# Mutating a nanobody against a nucleotidyl transferase domain protein

The target was a polymerase nucleotidyl transferase domain-containing protein from bacterial candidate phyla.

Target sequence: MTVQDKLKTEKAREIIRGGNLTYVGMFGSFAKGLQNKKSDVDILFNYNKDKKFSLFDMVDIQEQFEELLGRKVDFVPINGIKKEIKEEVLNSVIDIYGQR

Starting nanobody, numbered sequentially along the chain: QVQLVESGGGLVRPGGSLRLSCAASGSDFSGYYYGWYRQAPGKQRELVARITKSGRAAYADSVKGRFTISRDNAKNAVYLQMNSLKPEDTAVYYCNANKGPGSEENYWGQGTQVTVSS

A model of the two together, with the target as the first chain:
Amino acid sequence: MTVQDKLKTEKAREIIRGGNLTYVGMFGSFAKGLQNKKSDVDILFNYNKDKKFSLFDMVDIQEQFEELLGRKVDFVPINGIKKEIKEEVLNSVIDIYGQR
Amino acid sequence: QVQLVESGGGLVRPGGSLRLSCAASGSDFSGYYYGWYRQAPGKQRELVARITKSGRAAYADSVKGRFTISRDNAKNAVYLQMNSLKPEDTAVYYCNANKGPGSEENYWGQGTQVTVSS
């Protein structure tokens, strides 16, 4: 299974639901088809603003995605994209779940 | 199932240090996420430190830089090193184990008292 396929599984949906995430996208090398064996998976997310969401949630969810994918994950909130790469990320991101 | 027993609490002066231990028994220790919560009289229980299965840690702002959570999978133990203790750290400290966000599995120890007083 590809990383994209793994992110569309019921197991991935359980992570998304349990974390109160409203959006998940894949960006970086995997979204561009430039990945290698050592590439991290870059995940862009948003969350339900009506729910508490903290650093505790981020580390837990990042861990759950790493277990799902068998590789390191960079777990980035949509409002946390560095300005220098924001346009590139948003133009190349593959939407997995929900809306931005 | 997991059973959790905390130890290492006590009375310490401001600026002092304590190391709490959480001994876990029962199910697979390495399959759980662990946290240290604390509860002062008349207050809600609050999460102060969290550690994932791979050892990734997070802290409440009130303890960041002073507290360190760690785990030892070989000893089935979780630790909380508490340095530069303040009177406002006075609370019962609880060890918690679960399977991560959205899990209904939650196990709690009975707690250990930490009192910071001159």
């Amino acid at each position: 299974m590809t990383v994209q396929d793994k992110l569309k599984t019921e197991k991935a949906r359980e992570i998304i639901r349990g974390g109160n995430l409203t959006y998940v996208g894949m960006f970086g090398s995997f979204a561009k088809g430039l990945q290698n064996k050592k590439s991290d998976v870059d995940i862009l997310f948003n969350y339900n603003k009506d729910k508490k969401f903290s650093l505790f949630d981020m580390v837990d969810i990042q861990e759950q995605f790493e277990e799902l994918l068998g590789r390191k994950v960079d777990f980035v909130p949509i409002n946390g994209i560095k300005k220098e790469i924001k346009e590139e990320v948003l133009n190349s991101v593959i939407d997995i779940y929900g809306q931005r | 199932q997991v059973q959790l027993v905390e130890s290492g609490g006590g009375l310490v002066r401001p600026g002092g240090s304590l190391r709490l231990s959480c001994a876990a028994s029962g199910s697979d220790f390495s399959g759980y996420y662990y946290g240290w919560y604390r509860q002062a009289p008349g207050k809600q229980r609050e999460l102060v430190a969290r550690i994932t299965k791979s050892g990734r840690a997070a802290y409440a702002d009130s303890v960041k830089g002073r507290f360190t959570i760690s785990r030892d999978n070989a000893k089935n133990a979780v630790y909380l090193q508490m340095n530069s203790l303040k009177p406002e750290d006075t609370a019962v400290y609880y060890c918690n184990a679960n399977k991560g966000p959205g899990s209904e599995e939650n196990y709690w120890g009975q707690g250990t008292q930490v009192t910071v007083s001159s």

Every complex described here was modelled, and every binding outcome was predicted rather than measured.

## Trial 1: Thr52Leu/Lys53Asp

We began in the binder's CDR2 loop. Thr52 lay against the target's Val59 and Glu63, hydrogen-bonding to the latter, while Lys53 formed a salt bridge with target Glu67.

The double mutant greatly underperformed the starting design in silico and had no reliable pose. Leucine lacks a hydroxyl, and aspartate would face a like charge, so either could have been responsible.

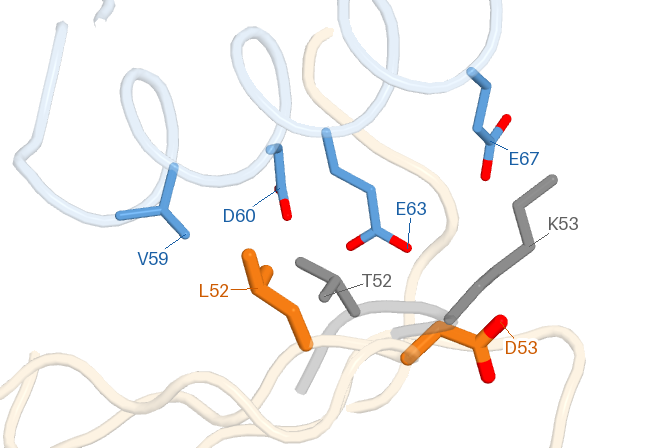
Thr52Leu/Lys53Asp, with old side chains gray, new ones orange, and target Val59, Asp60, Glu63 and Glu67 blue. Only one of the repeated predictions is pictured each time, with dashes for its possible hydrogen bonds; the discussion ignores those that don't recur across predictions.

## Trial 2: Tyr33His

Over in CDR1, Tyr33 rested against the target's Asp60 and Glu63. With histidine there, the nanobody was far less likely to bind, by the model, and could not be placed with confidence. Perhaps the smaller ring covered this stretch of helix less well.

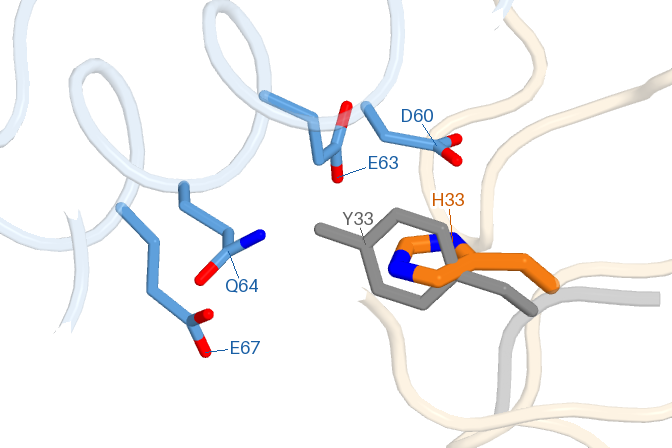
Tyr33His beside target Asp60, Glu63, Gln64 and Glu67.

## Trial 3: Arg56Lys/Glu104Ser

Arg56, in CDR2, touched the target's Val59 and Gln62 and formed salt bridges with its Glu63 and Glu66. Glu104, in CDR3, had no lasting contact.

This pair outperformed the start in silico and became the working design. Lys56 kept both bridges and the Gln62 contact but let go of Val59, while Ser104 found no steady partner. Lysine may have fitted better, or removing a negative charge may have suited this acidic surface; the trial did not separate the two.

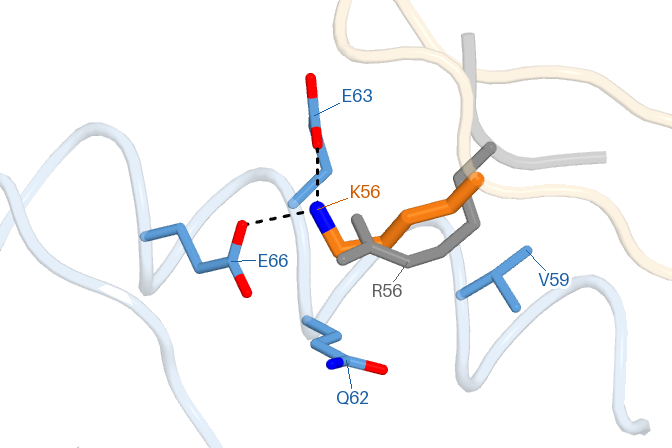
Arg56Lys with target Val59, Gln62, Glu63 and Glu66.

## Trial 4: Arg50Glu/Ser54Asn

In CDR2, Arg50 leaned on the target's Phe56 and paired with its Asp60. Ser54 held target Glu63 through backbone and side-chain hydrogen bonds.

By the model, binding became far less likely than for the working design, and no dependable complex emerged. Repulsion between the new glutamate and Asp60 was a plausible cause, though asparagine may have contributed.

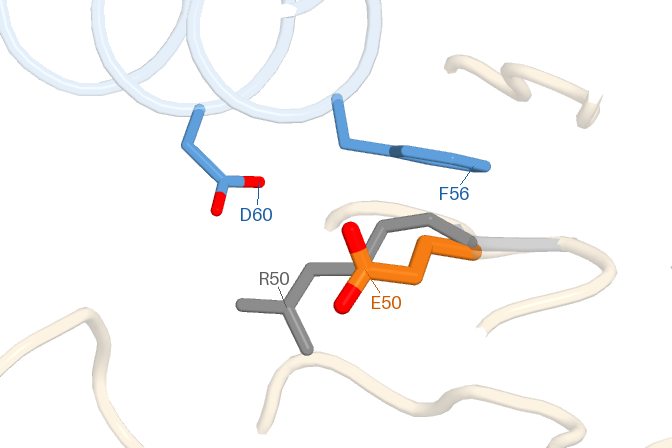
Arg50Glu near target Phe56 and Asp60, with the variant overlaid on the earlier pose.

## Trial 5: Tyr33Arg

This mutation put a positive charge where the binder's tyrosine met target Asp60 and Glu63. It underperformed heavily in silico, leaving the pose uncertain. Taken with the histidine result, that suggested tyrosine's shape mattered more here than an opposite charge.

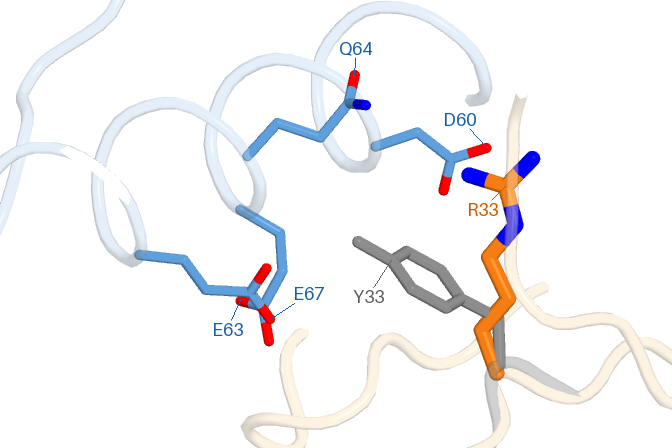
Tyr33Arg overlaid on the earlier pose, with target Asp60, Glu63, Gln64 and Glu67.

## Trial 6: Ser54Lys

Here the binder's Ser54, hydrogen-bonded to target Glu63, changed alone. The lysine variant was much less likely to bind, by the model, and had no convincing placement. A long, charged side chain apparently could not stand in for serine's short-range hydroxyl bond.

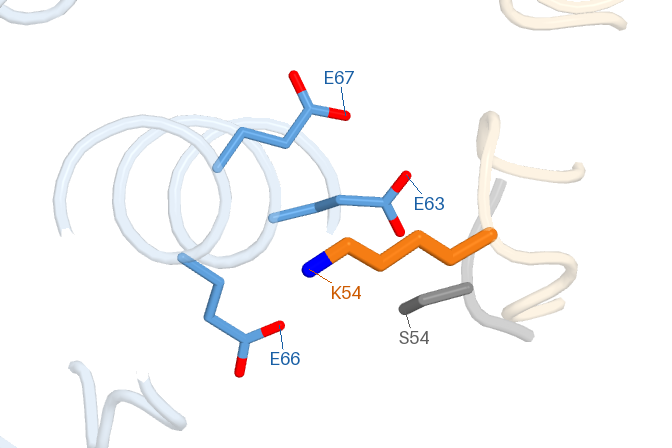
Ser54Lys beside target Glu63, Glu66 and Glu67.

## Trial 7: Ser54Asn/Pro101Gly

The binder's Ser54 bonded to target Glu63, while Pro101, in CDR3, sat against target Asp60 and Gln64.

In silico, the pair underperformed by a wide margin, with no trustworthy contacts to inspect. Asparagine may have disturbed the hydrogen-bond geometry, and glycine may have loosened the loop.

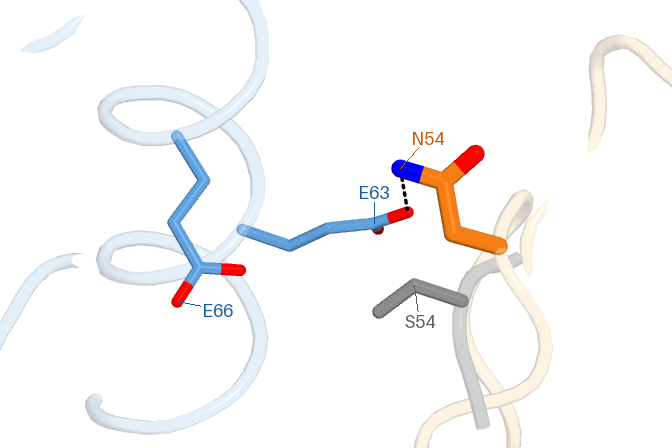
Ser54Asn with target Glu63 and Glu66.

## Trial 8: Arg50His/Pro101Tyr

Two aromatic rings entered the binder, replacing Arg50, which met target Phe56 and Asp60, and Pro101, which met target Asp60 and Gln64.

The variant underperformed the working design in silico. His50 kept both neighbours, with a hydrogen bond to Asp60 replacing the salt bridge. Tyr101 spread across target Ile15, Gly18, Gly19, Ile61 and Gln64, adding a backbone hydrogen bond with Gln64. Elsewhere, the binder's Thr52 and Lys53 lost hydrogen bonds to target Glu63. The broader packing seemingly did not repay the polar losses.

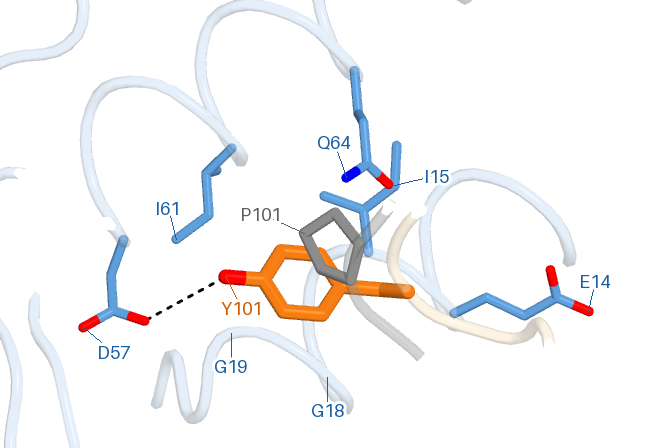
Pro101Tyr with target Glu14, Ile15, Gly18, Gly19, Asp57, Ile61 and Gln64, the old binder overlaid on the new pose.

## Trial 9: Tyr59Phe

Tyr59, in CDR2, only grazed the target's Phe56. Removing its hydroxyl left the nanobody about as likely to bind, by the model, so the working design kept tyrosine. Phenylalanine made the same faint contact, suggesting the hydroxyl added little.

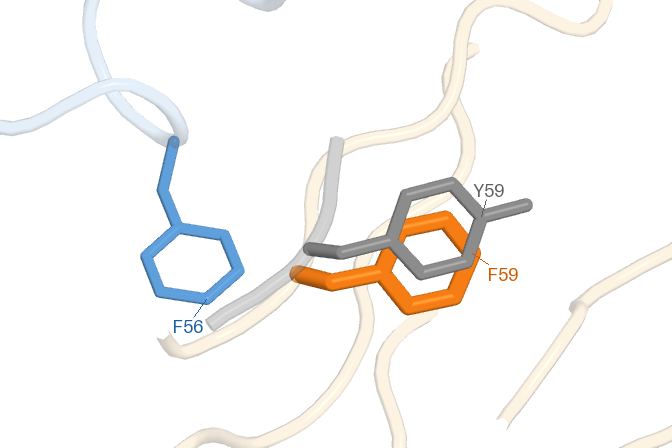
Tyr59Phe near target Phe56.

## Trial 10: Tyr59Gly/Gly100Pro

Next, the binder's Tyr59 lost the ring that brushed target Phe56, while Gly100, a CDR3 residue without a steady partner, became proline.

Together they outperformed the working design in silico, and both were carried forward. Gly59 stayed marginal, and Pro100 lightly touched target Asp60 and Gln64. The binder's Ala60 now met target Phe56, and its Pro101 traded target Asp60 for Glu14. Proline may have stiffened CDR3 in a useful shape, although this trial alone could not assign credit.

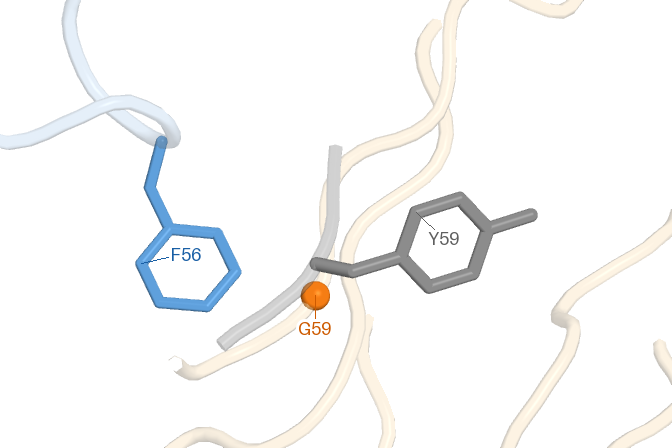
Tyr59Gly near target Phe56.

## Trial 11: Gly59Phe

The binder's Gly59, scarcely in contact with target Phe56, then received a ring. Binding became more likely, by the model, and Phe59 joined the working design.

Its contact remained faint, so the interface did not explain the gain; the ring may have supported the nanobody's own fold. This design differed from the neutral variant of trial 9 only by Gly100Pro, which pointed to a benefit from that proline.

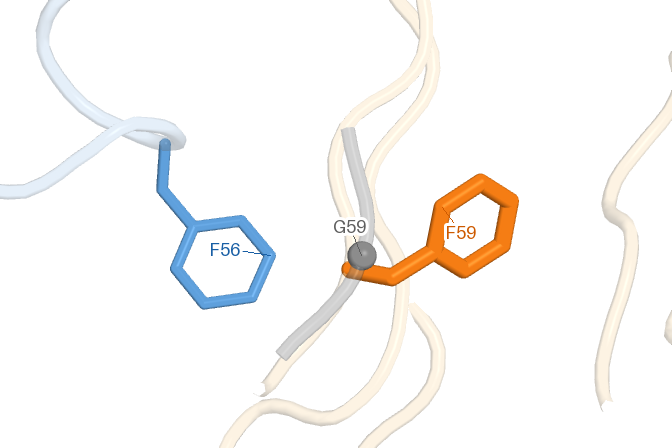
Gly59Phe near target Phe56.

## Trial 12: Arg50His/Ala58Val

The binder's Arg50 engaged target Phe56 and Asp60, while Ala58, also in CDR2, nestled against the target's hydrophobic Leu55, Phe56 and Val59.

This combination underperformed severely in silico. Val58 kept the same neighbours, and His50 again exchanged the salt bridge for a hydrogen bond. The binder's Thr52, Lys53 and Lys56 lost packing against target Val59, Glu67 and Gln62, respectively. Valine's bulk may have nudged the loop away, compounding the lost charge.

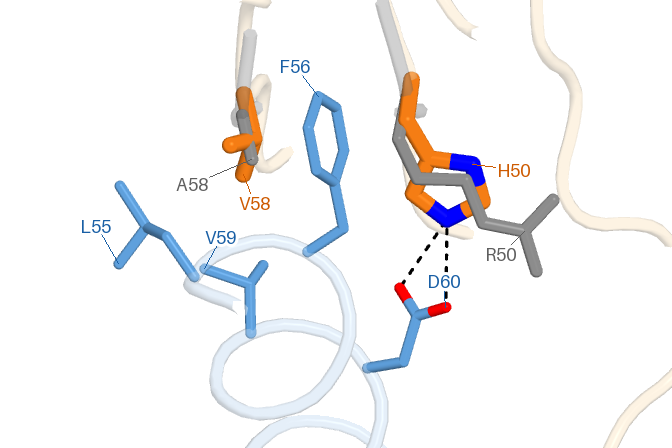
Arg50His/Ala58Val with target Leu55, Phe56, Val59 and Asp60.

## Trial 13: Arg50Lys/Thr52Ile

Lysine preserved the charge of the binder's Arg50, the partner of target Asp60. Isoleucine preserved the branching of Thr52, which touched target Val59 and bonded to Glu63.

By the model, this nanobody was far less likely to bind, and its position was unresolved. As with leucine earlier, the missing hydroxyl was a suspect, but so was lysine's shorter reach.

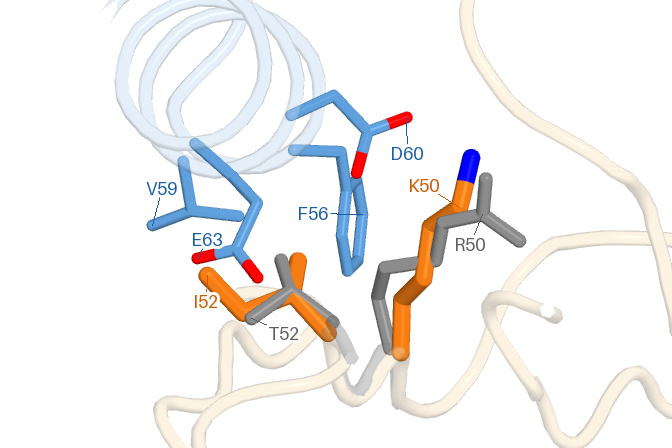
Arg50Lys/Thr52Ile overlaid on the earlier pose, with target Phe56, Val59, Asp60 and Glu63.

## Trial 14: Ser54Tyr

Tyrosine offered a hydroxyl on a much longer side chain where the binder's Ser54 bonded to target Glu63. It underperformed the working design in silico.

Tyr54 retained the backbone bond, lay against target Glu63 and Glu67, and hydrogen-bonded through its side chain to Glu67 instead. The binder's Lys56 also lost its salt bridge with Glu63. So a large residue could fit, but probably at the expense of the network around that glutamate.

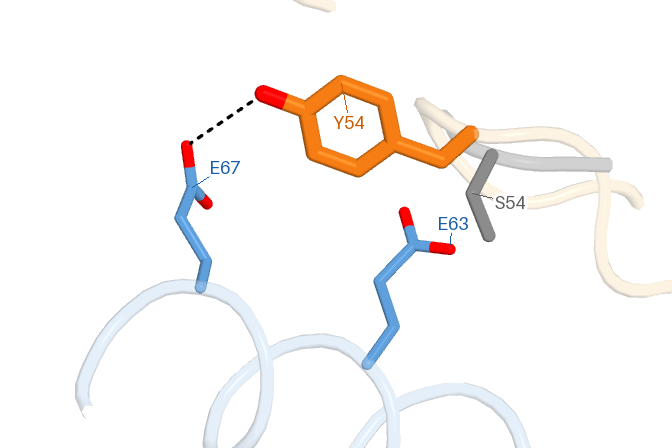
Ser54Tyr with target Glu63 and Glu67.

## Trial 15: Tyr33Ser/Lys56Tyr

The binder's Tyr33 covered target Asp60 and Glu63, and its Lys56 touched target Gln62 while bridging to Glu63 and Glu66.

Replacing both made binding much less likely, by the model, with no credible pose. Losing the ring's packing, the lysine's charge, or both could account for that.

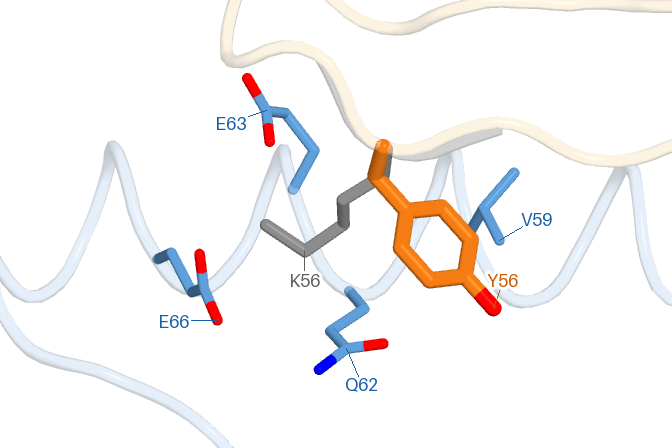
Lys56Tyr overlaid on the earlier pose, with target Val59, Gln62, Glu63 and Glu66.

## Trial 16: Ser54Val/Pro101Phe

Hydrophobic side chains replaced the binder's Ser54, bonded to target Glu63, and Pro101, which by now rested on target Glu14, Ile15 and Gln64.

The variant strongly underperformed in silico and could not be positioned reliably. Valine has no hydroxyl to offer, and phenylalanine may have altered the shape of CDR3; their shares remained unknown.

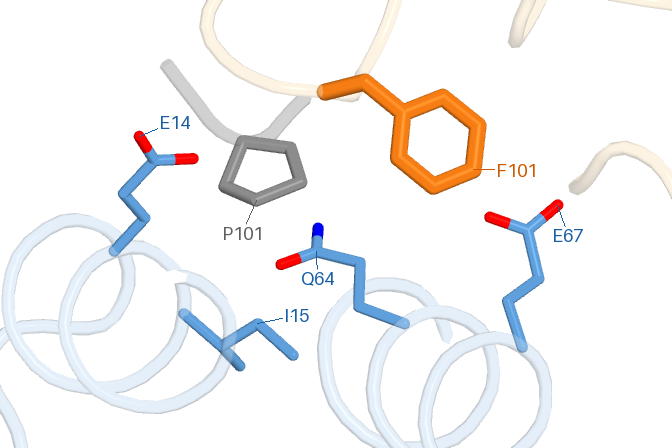
Pro101Phe overlaid on the earlier pose, with target Glu14, Ile15, Gln64 and Glu67.

## Trial 17: Phe59Tyr/Pro100Ala

Both binder residues made only glancing contacts, Phe59 with target Phe56 and Pro100 with target Asp60 and Gln64.

The mutant was less likely to bind than the working design, by the model. Tyr59 still skimmed Phe56, but Ala100 had no steady contact, and the binder's Pro101 slipped from target Glu14 and Ile15 back to Asp60. Since tyrosine and phenylalanine had performed alike earlier, losing proline was the likelier cause.

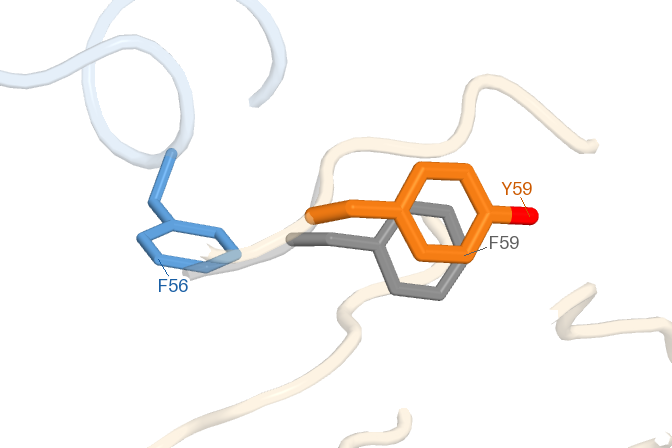
Phe59Tyr near target Phe56.

## Arg56Lys/Tyr59Phe/Gly100Pro/Glu104Ser and what the target wanted

The best design came from trial 11, and it far outperformed the starting nanobody in silico, with a confidently modelled interface.

Final sequence: QVQLVESGGGLVRPGGSLRLSCAASGSDFSGYYYGWYRQAPGKQRELVARITKSGKAAFADSVKGRFTISRDNAKNAVYLQMNSLKPEDTAVYYCNANKPPGSSENYWGQGTQVTVSS

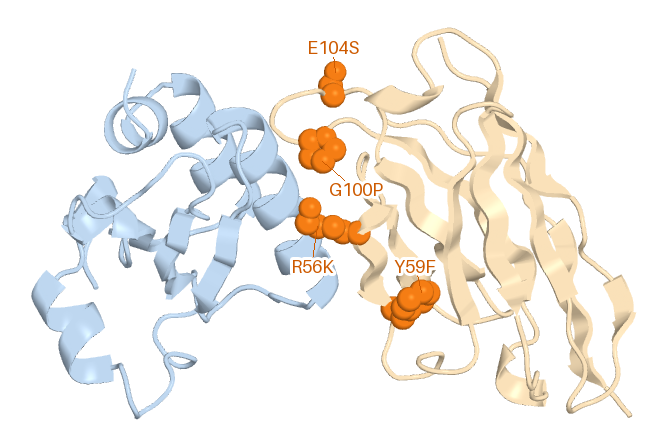
The final complex, with the target pale blue, the binder pale orange, and side chains that differ from the start as orange spheres.

The predictions favored a binder that met the target's acidic helix with well-placed positive charges: Arg50 for target Asp60, Lys53 for Glu67, and Lys56 for Glu63 and Glu66. Around target Glu63, they favored the binder's Tyr33 ring and the small hydroxyl side chains of Ser54 and Thr52, although Thr52 was never changed alone.

The binder's Leu47 and small Ala58 covered the hydrophobic patch around target Phe56, with phenylalanine preferred over glycine at binder position 59. In CDR3, the predictions favored consecutive prolines, with Pro101 against target Glu14, Ile15 and Gln64.

They disfavored variants that replaced Arg50 or disrupted the hydrogen bonds to target Glu63. Neither extra positive charge at binder positions 33 and 54 nor a broader contact surface made up for disturbing that arrangement.